# Side-chain changes in a minibinder against the methylmalonyl-CoA decarboxylase gamma chain

A site built from strands and loops, with methionine and proline side chains lying among polar groups, poses a chemical problem: a binder has to cover nonpolar surface without paying too much for the water it strips from polar atoms. The target here, the methylmalonyl-CoA decarboxylase gamma chain from Bacillota, presented such a site to a helical minibinder of 85 residues.

Target sequence: MKNYHITVNGKTYDVTVEEVSASDFQAQPAAEPATSGATAAPASAGTPVNAPMPGTIIAVNVTAGEAVKSGQVLCILEAMKMENEIVAPEDGTVSEVLVTKGAQVEAGAVLVTL

Starting binder sequence: SFSHEEKEELELEAIKFYKKLMKALRKGDKKKYKKTIKEMNKFVDKNFPEEQRKLLKKEIKEALEKMSVAAVQPLMTLMFKFIPS

Every structure and binding outcome below was computed, and none was measured. Each mutant was made from, and compared with, the parent sequence, meaning the best design at that point.

## Glu11Thr and Lys19Gly

In binder helix 1, Glu11 touched target Met80, while Lys19 lay against target Met82 and hydrogen-bonded to the Glu83 backbone. Adding Glu11Thr and Lys19Gly was predicted to make binding weaker. Thr11 still reached Met80, but Gly19 made no lasting contact, and binder Gln73 and Thr77 lost their hydrogen bonds to the target backbone. The glycine was the likelier cause, although neither change was tested alone.

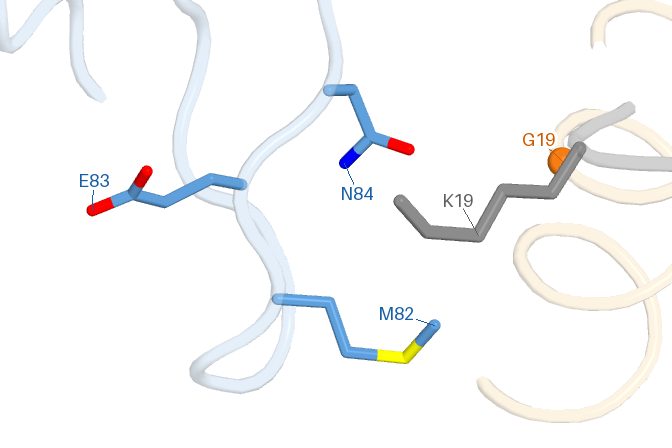
Lys19Gly near target Met82, Glu83 and Asn84, with the old side chain gray, the new one orange and target residues blue. These views use one predicted model apiece and draw its polar contacts as dashes; the text counts only contacts that most of the models share.

## Phe80Ile

Binder Phe80, in helix 4, rested on target Met53 and Pro54. With Phe80Ile, binding would probably be severely compromised. The mutant could not be placed reliably on the target. A shorter, β-branched side chain may have been unable to span this patch.

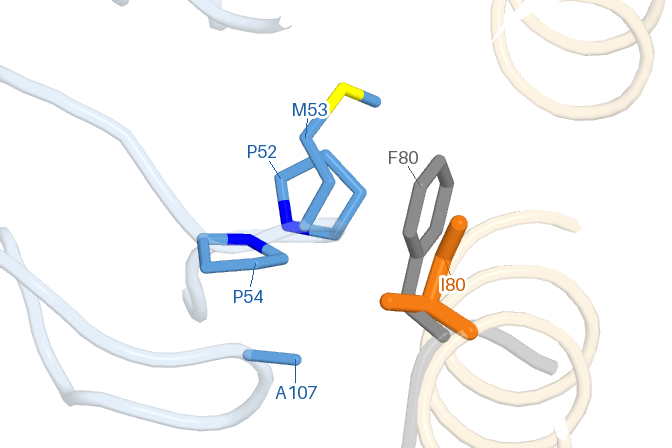
Phe80Ile beside target Pro52, Met53 and Pro54.

## Tyr18Leu

Tyr18, in binder helix 1, covered target Pro52 and Met53 and hydrogen-bonded to the Glu85 backbone. Swapped into the parent sequence, Tyr18Leu greatly impaired predicted binding. No dependable bound arrangement emerged. Leucine lacks both the ring and the hydroxyl, and either loss could have mattered.

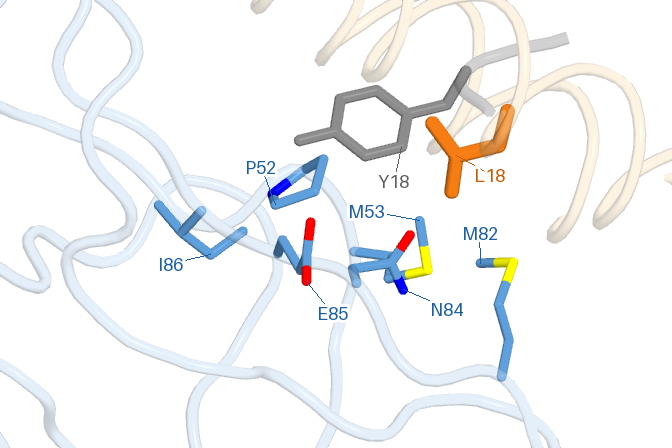
Tyr18Leu with target Pro52, Met53 and Glu85.

## Phe80Met

Methionine replaced the binder ring that covered target Met53 and Pro54. Following Phe80Met, modelled binding was essentially unaltered, and the parent sequence was kept. The new side chain reached both residues, although binder Leu12 lost contact with target Met80. Set beside the isoleucine result, this suggested that nonpolar reach and shape mattered more than aromaticity.

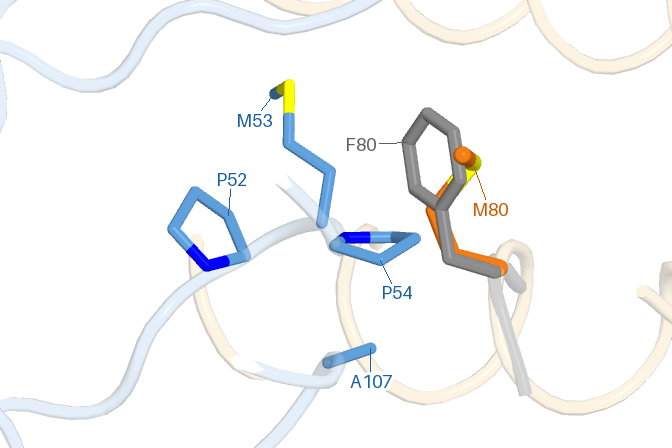
Phe80Met beside target Met53, Pro54 and Ala107.

## Gln73Thr

Gln73, in binder helix 4, hydrogen-bonded to the backbone of target Val87. The predicted effect of Gln73Thr, judged against the parent sequence, was an improvement, and the change was carried forward. Thr73 gave up that bond and settled against target Asn50 and Pro52. A compact side chain fitting closely was perhaps worth more than a hydrogen bond from a flexible one.

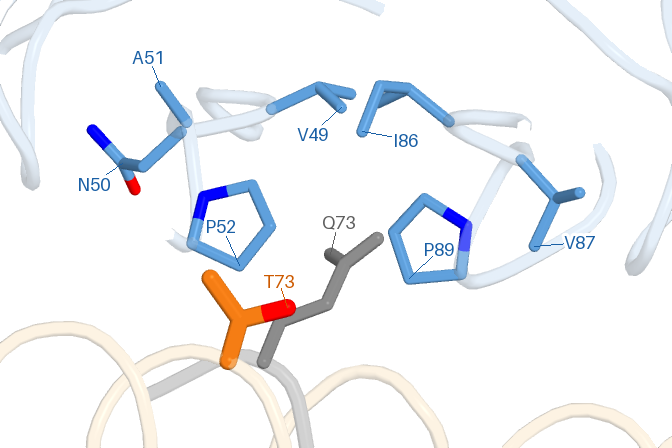
Gln73Thr among target Asn50, Pro52 and Val87.

## Met76Asp

Met76, in binder helix 4, leaned on target Pro52. Adding Met76Asp was computed to make binding far weaker. The complex became too uncertain for contacts to be assigned. Aspartate would probably have had to shed water beside a proline ring that offered its charge no partner.

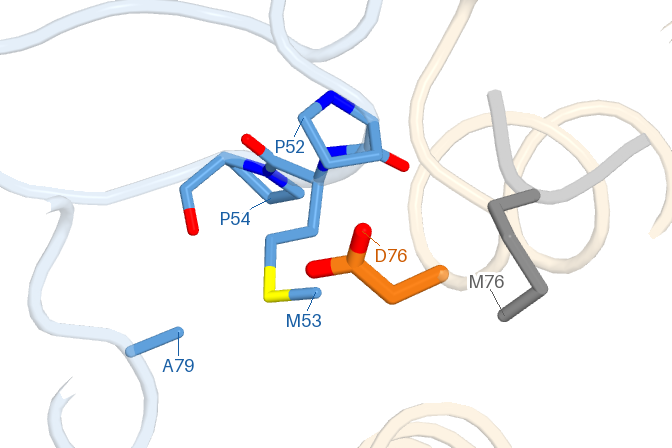
Met76Asp, with the mutant laid onto the parent's pose, near target Pro52, Met53 and Pro54.

## Val69Met

Val69, in binder helix 4, sat against target Val87 and Pro89. If Val69Met were adopted, binding would probably be compromised. Met69 kept Pro89 but touched target Gly71 in place of Val87, suggesting that the longer chain overshot the spot that valine filled.

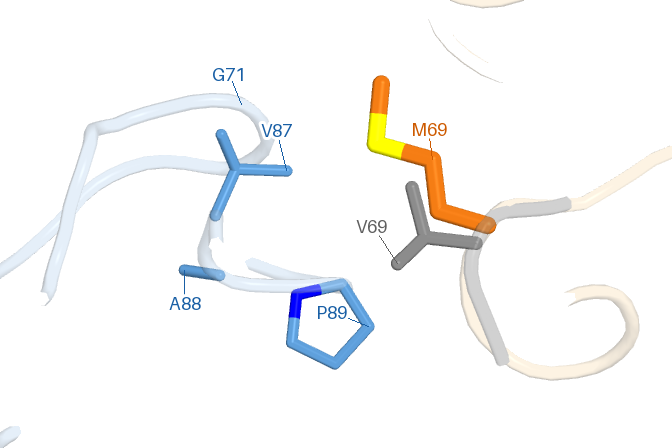
Val69Met with target Gly71, Val87 and Pro89.

## Thr73Glu

Binder Thr73 contacted target Asn50 and Pro52. Introduced into the parent sequence, Thr73Glu impaired modelled binding. Glu73 retained only Asn50. The loss of the proline contact, and a charge brought near nonpolar surface, were both plausible costs.

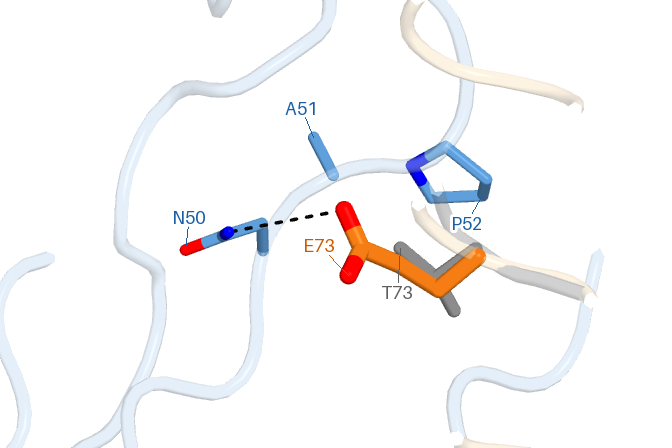
Thr73Glu beside target Asn50, Ala51 and Pro52.

## Glu8Met and Val69Arg

Glu8, in binder helix 1, touched target Met80, and binder Val69 bridged target Val87 and Pro89. Following Glu8Met and Val69Arg, predicted binding was reduced. Met8 stayed on Met80, while Arg69 kept Pro89 and hydrogen-bonded to target Ser70 but left Val87. The resemblance to Val69Met pointed toward position 69, without excluding an effect of Glu8Met.

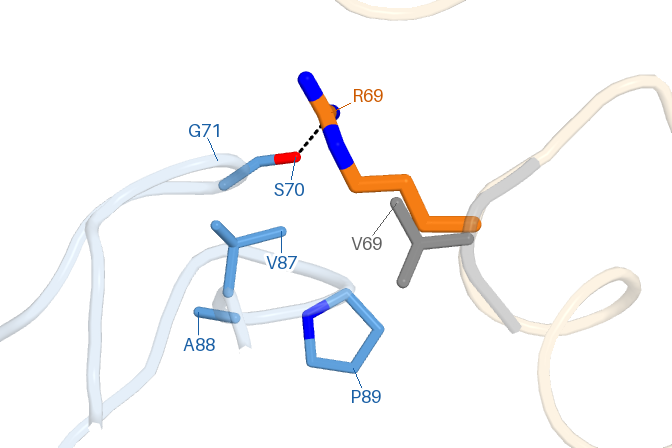
Val69Arg near target Ser70, Val87 and Pro89.

## Tyr18Leu in the Thr73 background

In this parent sequence, binder Tyr18 covered target Pro52 and Met53 without the Glu85 hydrogen bond. The computed effect of Tyr18Leu on binding was a large reduction. Again, no reliable complex was obtained. Since that bond was already absent, the broad ring was probably what leucine failed to replace.

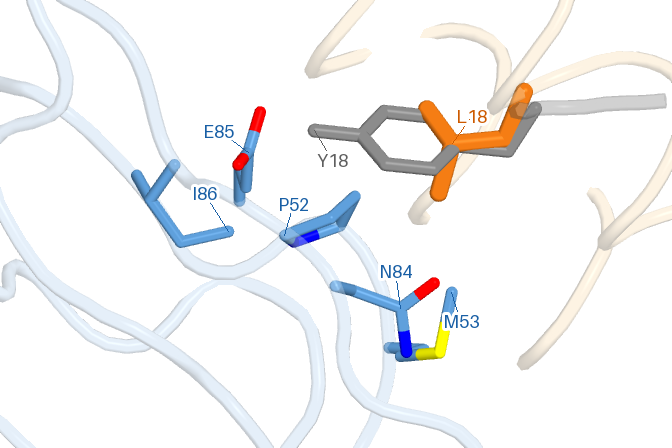
Tyr18Leu near target Pro52, Met53 and Asn84.

## Val69Gly and Thr77Gln

Binder Val69 touched target Val87 and Pro89. Thr77, also in helix 4, contacted target Ala107 and Gly108, hydrogen-bonded to the Ala51 backbone and shared a main-chain hydrogen bond with Pro52. Adding Val69Gly and Thr77Gln was predicted to make binding much weaker. Gly69 had no persistent contact, and Gln77 lay against Pro52 and Gly108, keeping the main-chain bond but losing Ala51 and Ala107. Both changes may have loosened the helix's hold, and their shares could not be separated.

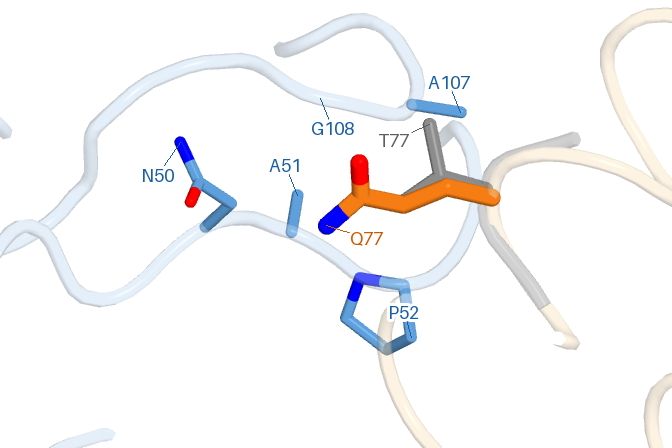
Thr77Gln among target Ala51, Pro52, Ala107 and Gly108.

## Val69Ala

Alanine shortened the binder side chain that met target Val87 and Pro89. With Val69Ala, binding would be expected to suffer. Ala69 only grazed Val87 and no longer reached Pro89, so a smaller residue apparently left this spot underfilled.

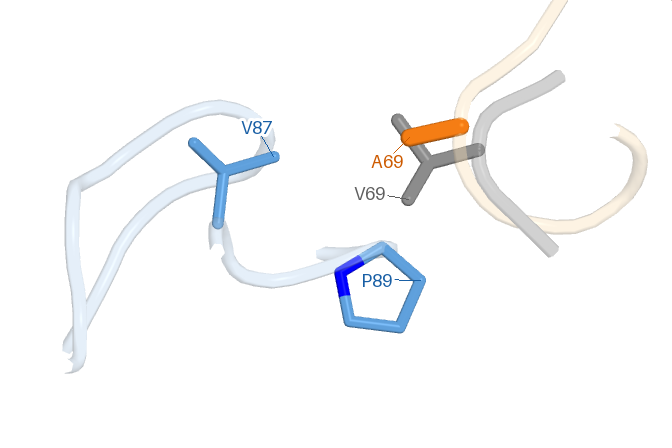
Val69Ala beside target Val87 and Pro89.

## Thr77Ile

Binder Thr77 touched target Ala107 and Gly108 and made hydrogen bonds to the backbone at Ala51 and Pro52. Swapped into the parent sequence, Thr77Ile boosted predicted binding and was retained. Ile77 lost both bonds but nestled against Pro52, Ala107 and Gly108. Isoleucine keeps threonine's β-branch, and its added nonpolar surface probably outweighed the lost bonds.

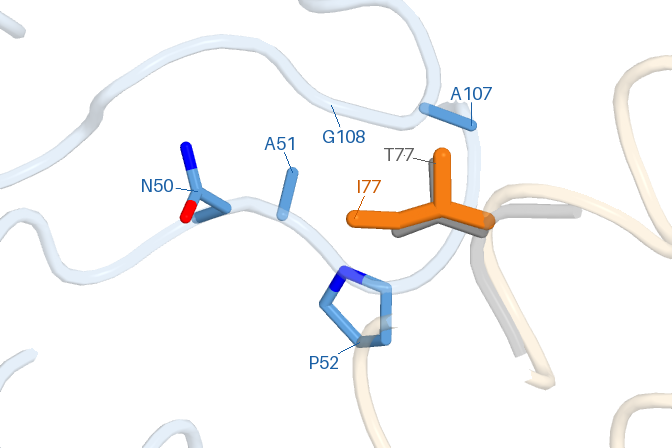
Thr77Ile among target Ala51, Pro52, Ala107 and Gly108.

## Leu12Lys and Val69Leu

Leu12, in binder helix 1, only brushed target Met80 and Met82, while binder Val69 met target Val87 and Pro89. Following Leu12Lys and Val69Leu, computed binding was reduced. Lys12 engaged both methionines, but Leu69 kept only Pro89. Binder Lys19 also lost target Met82, and binder Thr73 lost target Asn50. Departure from Val87 fitted the earlier pattern at position 69, although the lysine may have contributed.

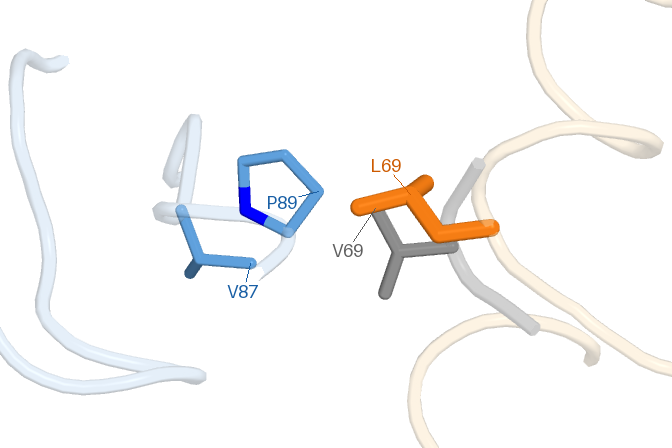
Val69Leu beside target Val87 and Pro89.

## Leu12Tyr and Lys19Gln

Binder Leu12 made glancing contact with target Met80 and Met82, and binder Lys19 touched Met82 and hydrogen-bonded to the target's Glu83 backbone. The predicted effect of Leu12Tyr with Lys19Gln was an improvement, and both entered the parent sequence. Tyr12 lay against both methionines. Gln19 left Met82, kept the Glu83 bond and added one to target Asn84, which binder Tyr18 now also touched. Aromatic rings pair well with methionine, and amides with each other, so either change or both could have produced the gain.

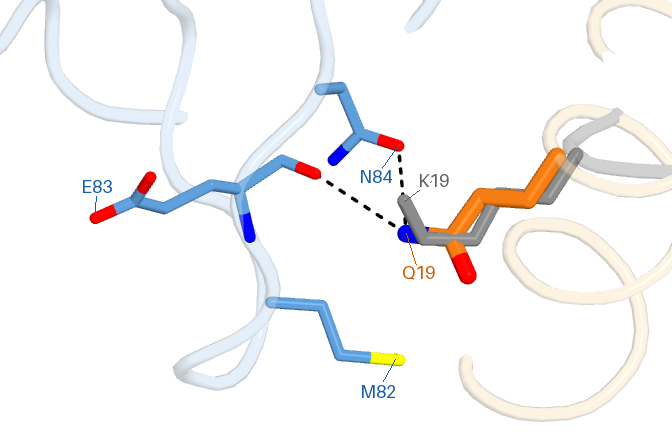
Lys19Gln near target Met82, Glu83 and Asn84.

## Ile15Asn and Glu51Tyr

Ile15, in binder helix 1, sat among target Met53, Ala79, Met80 and Met82, whereas binder Glu51, in helix 3, had no stable contact with the target. Adding Ile15Asn and Glu51Tyr was predicted to make binding weaker. Asn15 kept the methionine contacts and hydrogen-bonded to the Ala79 backbone, while Tyr51 remained unengaged. Elsewhere, binder Glu11 touched target Met80 and binder Ile77 gained a main-chain bond to target Pro52. Its place in the interface made Asn15 the likelier cause.

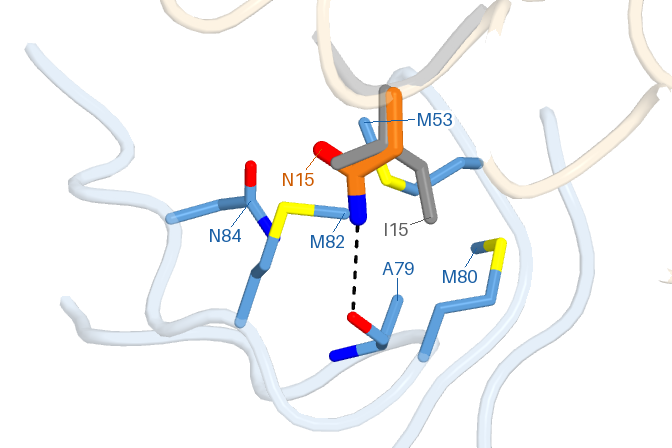
Ile15Asn among target Met53, Ala79, Met80 and Met82.

## Ile15Asn

This mutant changed only binder Ile15, within the same cluster of target methionines and Ala79. If Ile15Asn alone were made, binding would probably be compromised. The contacts of the double mutant recurred, and binder Lys81 also reached target Ala107. The change was thus sufficient for a predicted loss, presumably because one hydrogen bond did not repay the dehydration of an amide among methionines.

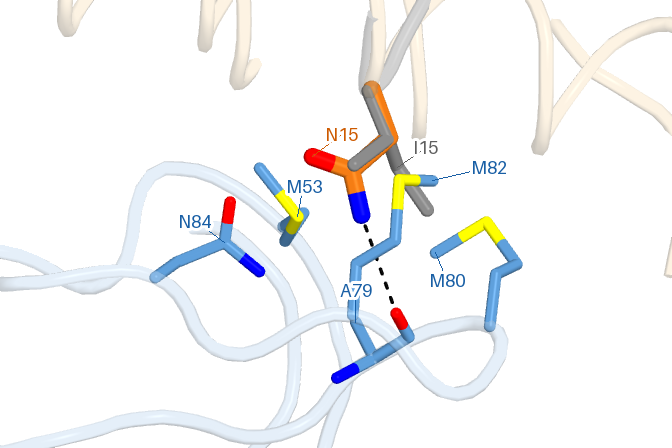
Ile15Asn with target Met53, Ala79, Met80, Met82 and Asn84.

## The design with Leu12Tyr, Lys19Gln, Gln73Thr and Thr77Ile

The best design overall carried these four changes. It was predicted to bind far better than the starting sequence, through a confidently modelled interface.

Final binder sequence: SFSHEEKEELEYEAIKFYQKLMKALRKGDKKKYKKTIKEMNKFVDKNFPEEQRKLLKKEIKEALEKMSVAAVTPLMILMFKFIPS

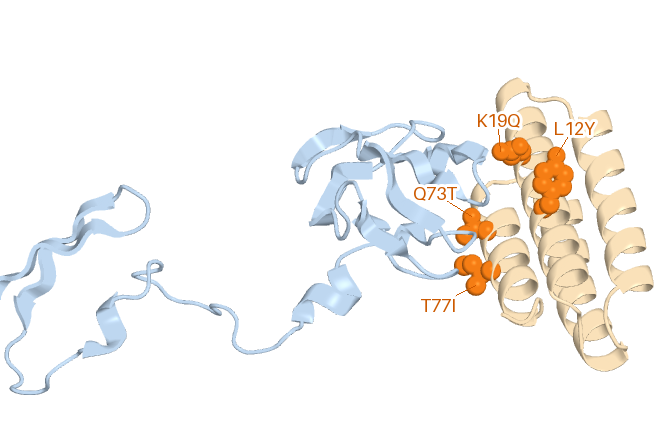
The whole final complex, with the target pale blue, the binder pale orange and side chains that differ from the start as orange spheres.

The predictions favored close, largely nonpolar coverage of target Pro52, Met53 and Pro54 by binder helices 1 and 4. On the binder, this meant an aromatic ring at 18, methionine at 76, phenylalanine or methionine at 80, and β-branched threonine and isoleucine at 73 and 77. Valine at 69 best matched target Val87 and Pro89. Around target Met80 and Met82, they favored binder Ile15 and, as a pair, Tyr12 and Gln19, the latter hydrogen-bonding to target Glu83 and Asn84.

The predictions disfavored aspartate at binder position 76, glutamate at 73, asparagine at 15, branched aliphatic replacements for the rings at 18 and 80, and either longer or shorter residues at 69. On this target they generally rewarded a well-fitted nonpolar contact above an additional hydrogen bond.